Side-chain swaps in a minibinder for a DUF721 domain-containing protein

Target, a DUF721 domain-containing protein from Poribacteria bacterium: MMQYKNTKKNLTEFQSAVVEVYRQQLAKYLPGVDILDAFATDGIIQVRLNDAAMRDFATGKRVVRLAIKVEDQFNVTLLPHVIPHEN

Starting binder: SEEIEEVIELLIEIIALIQKLIIRVEDNGLADIRDKVDEELPKLKRMIDEFNAMRGDIDDEEIRKLLKEMKELKKELIELLKEARAKVANQ

Folding the sequences together gives this model.
């Protein structure tokens, strides 16, 4: 008998600090792109963003490039969701 | 159902991983890893098609099999991400 489970967890203090750095980068370079939610799944920091992150392809790429810089700085996996979640 | 929600969450994660990988490998000229990502894209397309085909007739065995395949794809993409990060760090 095997159960499959993908459990969302609250962020640790360190992970919350990483997300705060990412929020500050978004506020600086992509005003209007806001974080709606952040949590951890299997050690991956997941970030849900508002619809501004998906207003065009170029914005989505910049959202991801900022996340890449932050994750390399802190040696984490930081994964912004650049497609809509359920409305 | 809980299983359907899990499929959707995994699809979102997988798509986000692929987008990040593509940007990393294109921005840093990692052609070998780009090719490996391209080999994984048909798997994602198949999984989306399978999920859409299940809509009116969801079977526990089929959804469990799909979840297992999606977890395997997620693991493969995470390994490619680690490989890409290591190559960039050595440039």
């Amino acid at each position: 008998m095997m159960q499959y489970k993908n459990t969302k967890k609250n962020l640790t203090e360190f992970q919350s600090a990483v997300v705060e750095v990412y929020r500050q980068q978004l506020a600086k370079y992509l005003p209007g792109v806001d974080i709606l939610d952040a949590f951890a799944t299997d050690g991956i920091i997941q970030v849900r963003l508002n619809d501004a992150a998906m207003r065009d392809f170029a914005t989505g790429k910049r959202v991801v490039r900022l996340a890449i810089k932050v994750e390399d700085q802190f040696n984490v996996t930081l994964l912004p969701h650049v497609i809509p979640h359920e409305n | 159902s809980e299983e359907i929600e899990e499929v959707i969450e995994l699809l979102i994660e997988i798509i986000a991983l692929i987008q990040k990988l593509i940007i990393r490998v294109e921005d840093n000229g990692l052609a070998d890893i780009r090719d490996k990502v391209d080999e994984e894209l048909p798997k994602l397309k198949r999984m989306i098609d399978e999920f859409n085909a299940m809509r009116g007739d969801i079977d526990d065995e089929e959804i469990r099999k799909l979840l297992k395949e999606m977890k395997e794809l997620k693991k493969e993409l995470i390994e490619l991400l680690k490989e890409a990060r290591a190559k960039v760090a050595n440039q």

All structures and binding effects described here were predicted by computation, and none was measured.

The first mutant carried the binder swaps E6->K and R24->H and ranked lower than its parent, the starting design. H24 still lay against target I68 but lacked the arginine's salt bridges to target E71 and D72. K6 gave up a hydrogen bond to the backbone of target N6. Either loss could have mattered.

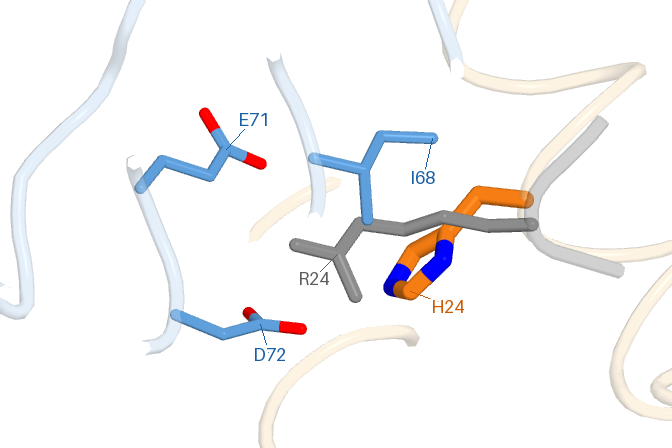
Binder R24->H near target I68, E71 and D72, with the old side chain gray, the new one orange and target residues blue. Each close-up shows one of several predicted models, with close polar atoms joined by dashes; the description keeps to bonds found in a majority of the models.

With I12->T and R24->F, the modelled interaction was weaker. The smaller, polar T12 kept target H81 but no longer reached I83. F24 retained the nonpolar contact with target I68 without the salt bridges, and binder R85 lost its hydrogen bond to the backbone of target V76.

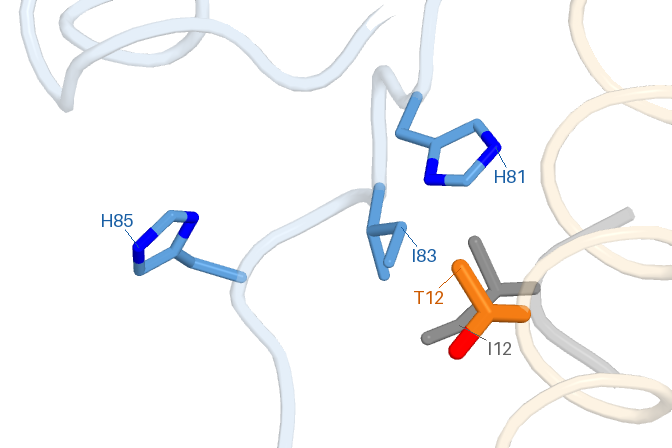
Binder I12->T with target H81, I83 and H85.

Combining L10->E with A16->M ranked far lower. M16 touched target L79, as alanine had, while E10 lost the leucine's slight contact with target N6. Nearby, binder E9 lost its salt bridge to target K8, and binder I12 left target I83. The longer methionine may have crowded this close-fitting part of helix 1.

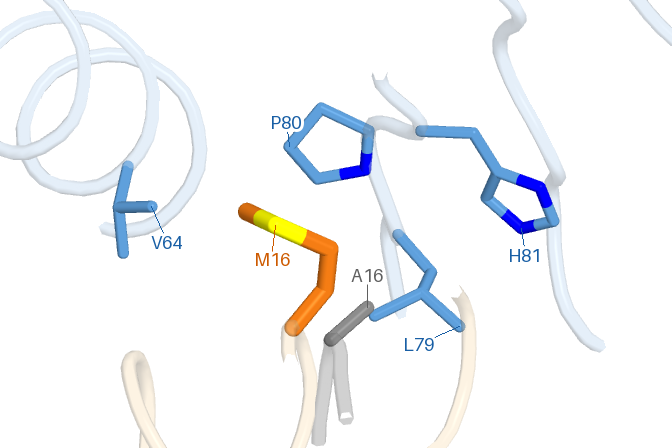
Binder A16->M with target V64, L79, P80 and H81.

The swaps Q19->F and K74->F strengthened the modelled interaction, and this mutant became the parent. In helix 1, Q19 had only grazed target V82, whereas F19 nestled among F57, G60, K61, V64 and V82. In helix 3, F74 traded a salt bridge with target D42 for contacts with Y4, I44 and L79. Both rings probably helped by burying nonpolar surface, although their contributions could not be separated.

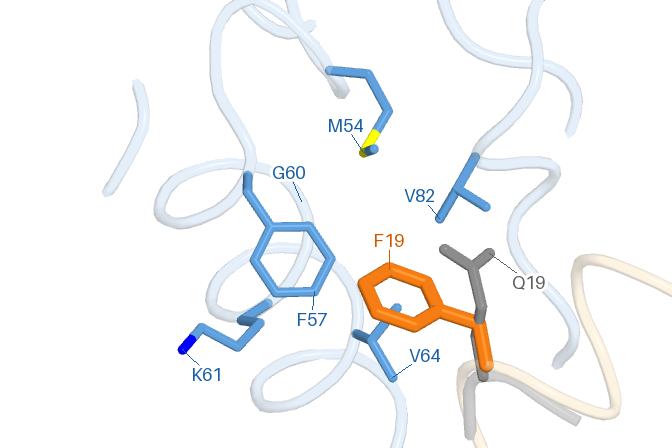
Binder Q19->F with target M54, F57, G60, K61, V64 and V82.

A mutant with F19->Y and F74->Y ranked lower. Y19 left target F57, G60 and K61 for I83 and P84. Y74 kept target I44 and formed a hydrogen bond to Q46, but lost Y4 and L79. The added hydroxyls may have suited these largely nonpolar sites poorly.

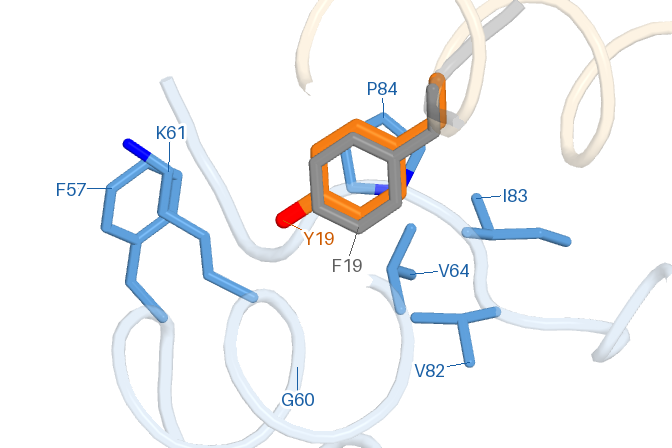
Binder F19->Y with target F57, G60, K61, V64, V82, I83 and P84.

The modelled interaction grew stronger with E13->Q and I23->V, and both swaps were carried into the new parent. E13 had been hydrogen-bonded to target Y4, while Q13 bonded to Y4, N6 and Q46, plausibly because an amide can both donate and accept hydrogen bonds. The shorter V23 stayed against target V64 and exchanged K61 and R65 for I68. Neither swap was tested alone.

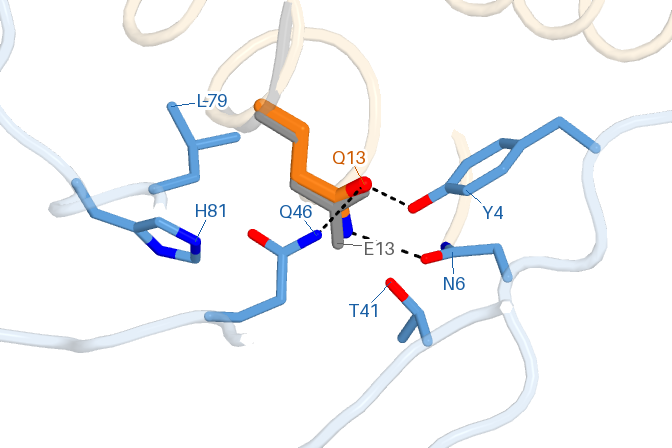
Binder E13->Q with target Y4, N6, T41, Q46, L79 and H81.

Pairing Q13->K with I15->F weakened the modelled interaction. K13 still touched target Q46 but made none of the glutamine's hydrogen bonds, and binder L10 came away from target Y4 and N6. F15 met target I83 just as isoleucine had, so the broken polar network seemed the likelier cause.

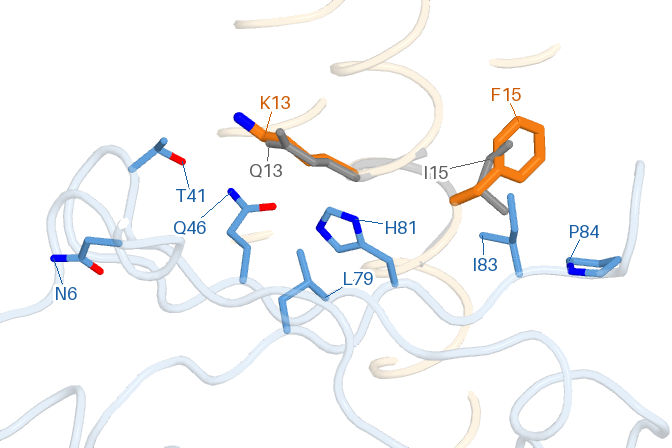
Binder Q13->K and I15->F with target N6, Q46, H81 and I83.

The F19->L and I78->V mutant ranked below the parent. L19 held on to target F57, V64 and V82 but missed G60, K61 and P84, and V78 scarcely reached target I44. Both swaps preserved hydrophobic character while reducing size, which suggested that these sites needed filling.

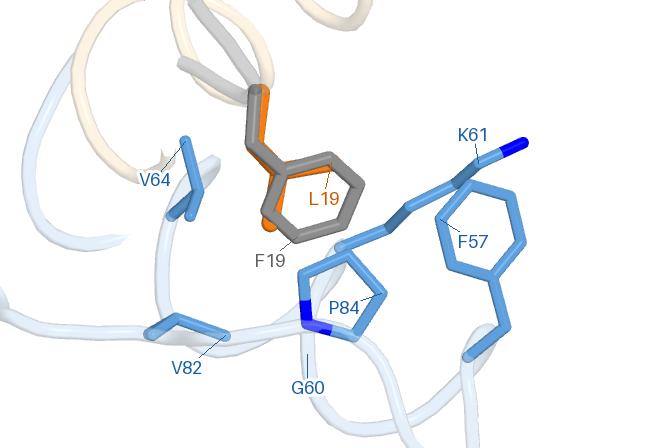
Binder F19->L with target F57, G60, K61, V64, V82 and P84.

Introducing V23->S and L81->Q left the ranking about unchanged, and the parent was retained. S23 made only glancing contacts where valine had rested against target V64 and I68. Binder residue 81 brushed target E71 and T77 both before and after. Both positions appeared to tolerate a polar side chain.

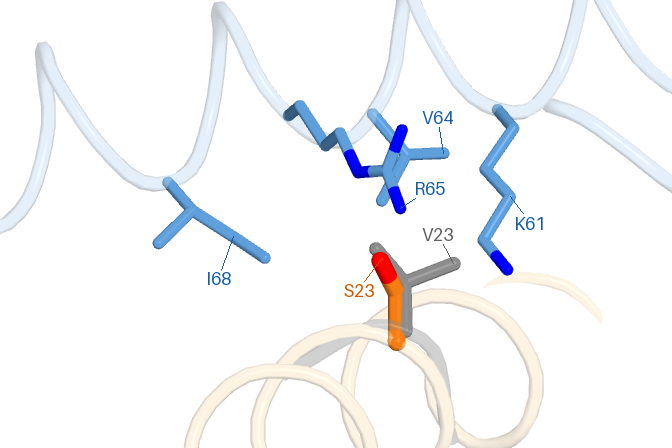
Binder V23->S with target K61, V64, R65 and I68.

With K68->A and K75->E, the modelled interaction was much the same, so neither swap was kept. Both lysines had only skimmed the target's N-terminal loop. The A68 backbone now hydrogen-bonded to target Q3, and E75 lay against Q3 and Y4, bonding to the Y4 backbone. These gains may have been offset as binder F74 lost target L79.

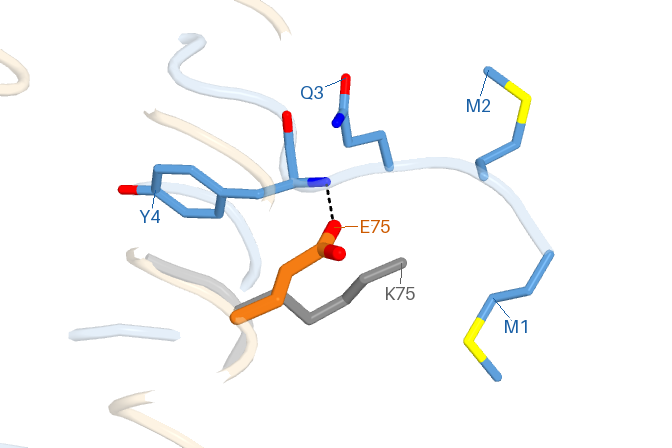
Binder K75->E with target M1, M2, Q3 and Y4.

The mutant bearing F19->Q and R85->I ranked far lower. Q19 replaced the ring's broad packing with a hydrogen bond to the backbone of target V82. Binder R85 had formed salt bridges with target E71 and D72 and hydrogen bonds to T77 and the V76 backbone, whereas I85 made no lasting contact. The binder also moved on the target, consistent with the loss of two anchors.

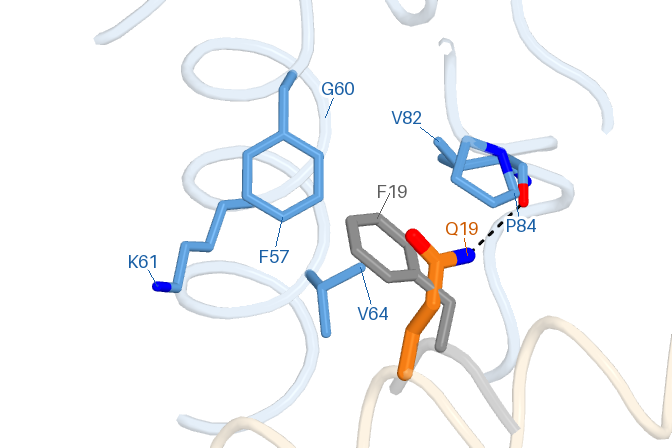
Binder F19->Q with target F57, G60, K61, V64, V82 and P84.

A weaker modelled interaction followed F19->Y and R85->N. This time Y19 kept the phenylalanine's target partners except P84, but the short, neutral N85 held none of the arginine's. The binder settled in a different position, and its Q13 lost the hydrogen bonds to target Y4 and N6. Removing the arginine was probably the greater cost.

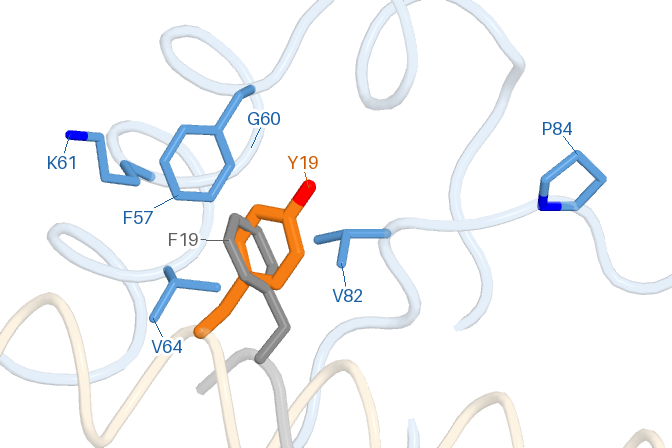
Binder F19->Y with target F57, G60, K61, V64, V82 and P84.

Together, A16->L and F74->M made the modelled interaction much weaker. L16 added target I83 to the alanine's contacts with L79 and H81, but binder I12 lost H81, again hinting at crowding. The flexible M74 only grazed target I44 and left Y4 and L79, which the flat ring had covered.

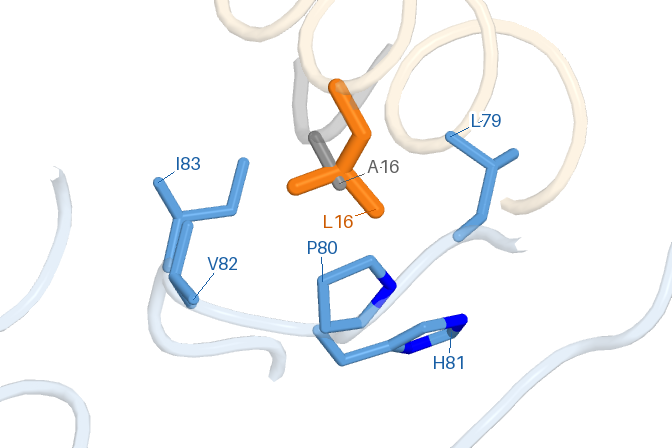
Binder A16->L with target L79, P80, H81, V82 and I83.

The combination of K20->Y and K71->L ranked far below the parent. Y20 touched more target residues and hydrogen-bonded to E71, but it gave up the lysine's salt bridge to that residue and its bond to the backbone of target L78. Binder L71 lost target Q3 and Y4, and the binder was displaced. Extra packing apparently could not replace what the lysines had supplied.

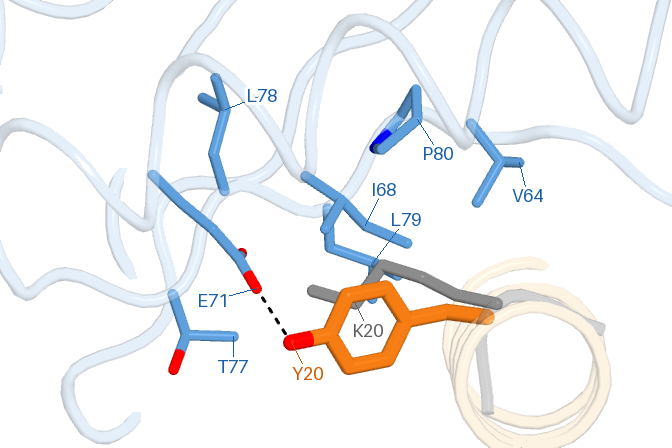
Binder K20->Y with target V64, I68, E71, T77, L78, L79 and P80.

For L10->F with F74->S, the ranking fell. The small, polar S74 no longer engaged target Y4, I44 or L79, and F10 kept target N6 but lost Y4. Binder Q13 and K71 also let go of target Y4, suggesting that several side chains had held this loop residue jointly.

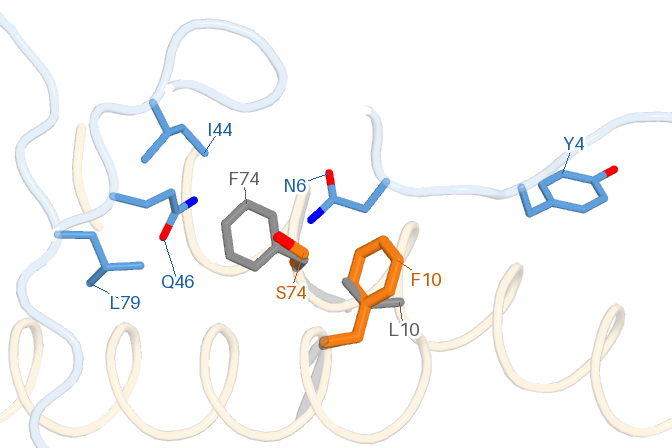
Binder F74->S and L10->F with target Y4, N6, I44, Q46 and L79.

The modelled interaction became far weaker with I12->E and A16->K. E12 lost the isoleucine's contact with target H81. K16 lay against target L79, H81 and I83 without forming a salt bridge, so it probably brought both bulk and an unpaired charge into a tight site.

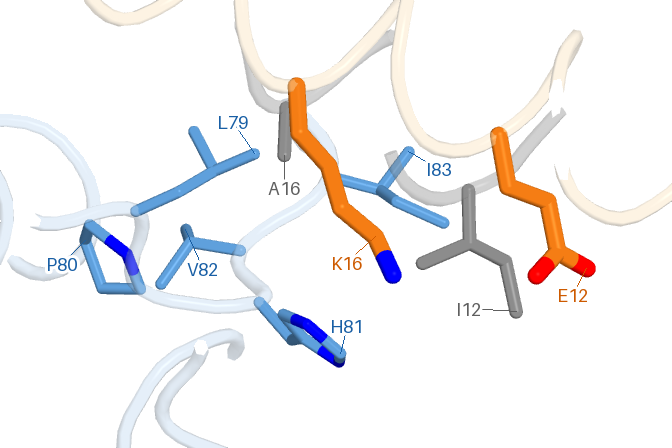
Binder A16->K and I12->E with target L79, P80, H81, V82 and I83.

A mutant with I15->G and R24->Y ranked about level with the parent and was not carried forward. G15 lost most of the contact with target I83, which binder I12 picked up. Y24 kept target I68 but lacked the salt bridges to E71 and D72. Those bridges thus appeared dispensable here, and their loss alone may not have explained the earlier H24 and F24 results.

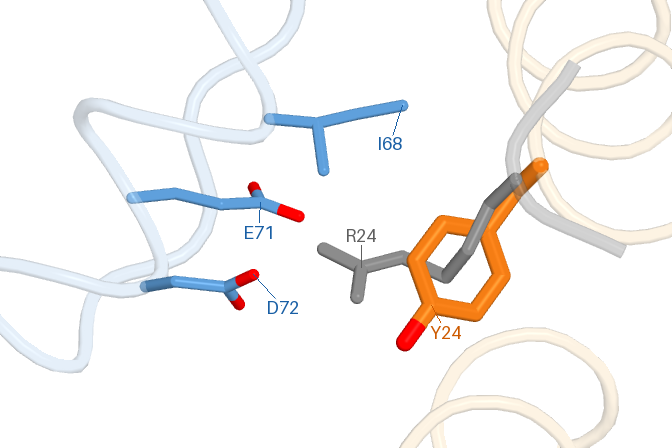
Binder R24->Y with target I68, E71 and D72.

Making A16->D and K75->H lowered the ranking. D16 gained hydrogen bonds to the backbone of target V82 and I83, and H75 settled against target M2, while binder F19 lost target P84. The contacts did not clearly explain the decline, although burying a carboxylate where alanine had fitted could have been costly.

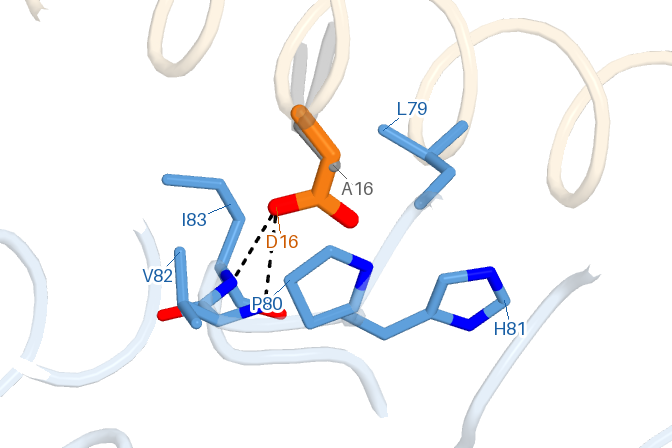
Binder A16->D with target L79, P80, H81, V82 and I83.

With I78->T and R85->G, the modelled interaction weakened. T78 made only slight contact with target I44. G85 had no side chain to reach target E71, D72, V76 or T77, and glycine may also have loosened helix 3.

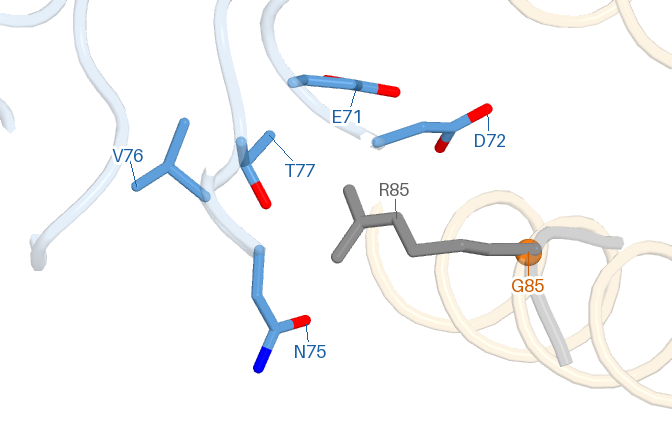
Binder R85->G with target E71, D72, N75, V76 and T77.

The best design overall carried Q19->F, K74->F, E13->Q and I23->V. It ranked higher than the starting binder, and its interface was predicted with confidence.

Final binder: SEEIEEVIELLIQIIALIFKLIVRVEDNGLADIRDKVDEELPKLKRMIDEFNAMRGDIDDEEIRKLLKEMKELFKELIELLKEARAKVANQ

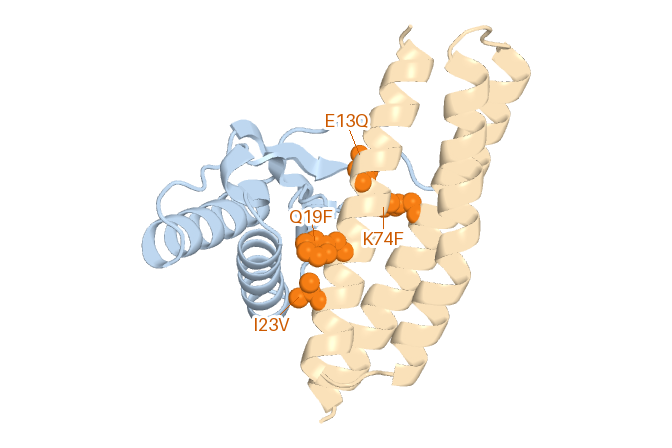
The whole final complex, with the target pale blue, the binder pale orange and side chains that differ from the start as orange spheres.

Because swaps came in pairs, the preferences at individual positions remained inferences. The predictions favored phenylalanine at binder position 19, against target F57, V64 and V82, and at 74, against target Y4, I44 and L79. They also favored glutamine at binder 13 for hydrogen bonds to target Y4, N6 and Q46, and isoleucine at 12 and 78 to cover target H81 and I44. Positive charge suited the target's acidic E71 and D72, with binder K20 and R85 each also bonding to the target's backbone. Binder position 16 did best as alanine, as every mutant with a larger residue there ranked lower, even when it gained contacts.

Binder positions 15, 23, 24, 68, 75 and 81 each accepted a swap with little predicted change. The modelled interaction was weaker in mutants that put bulk or charge at binder 16, replaced either phenylalanine with a smaller or more polar residue, or removed the binder's K20 or R85.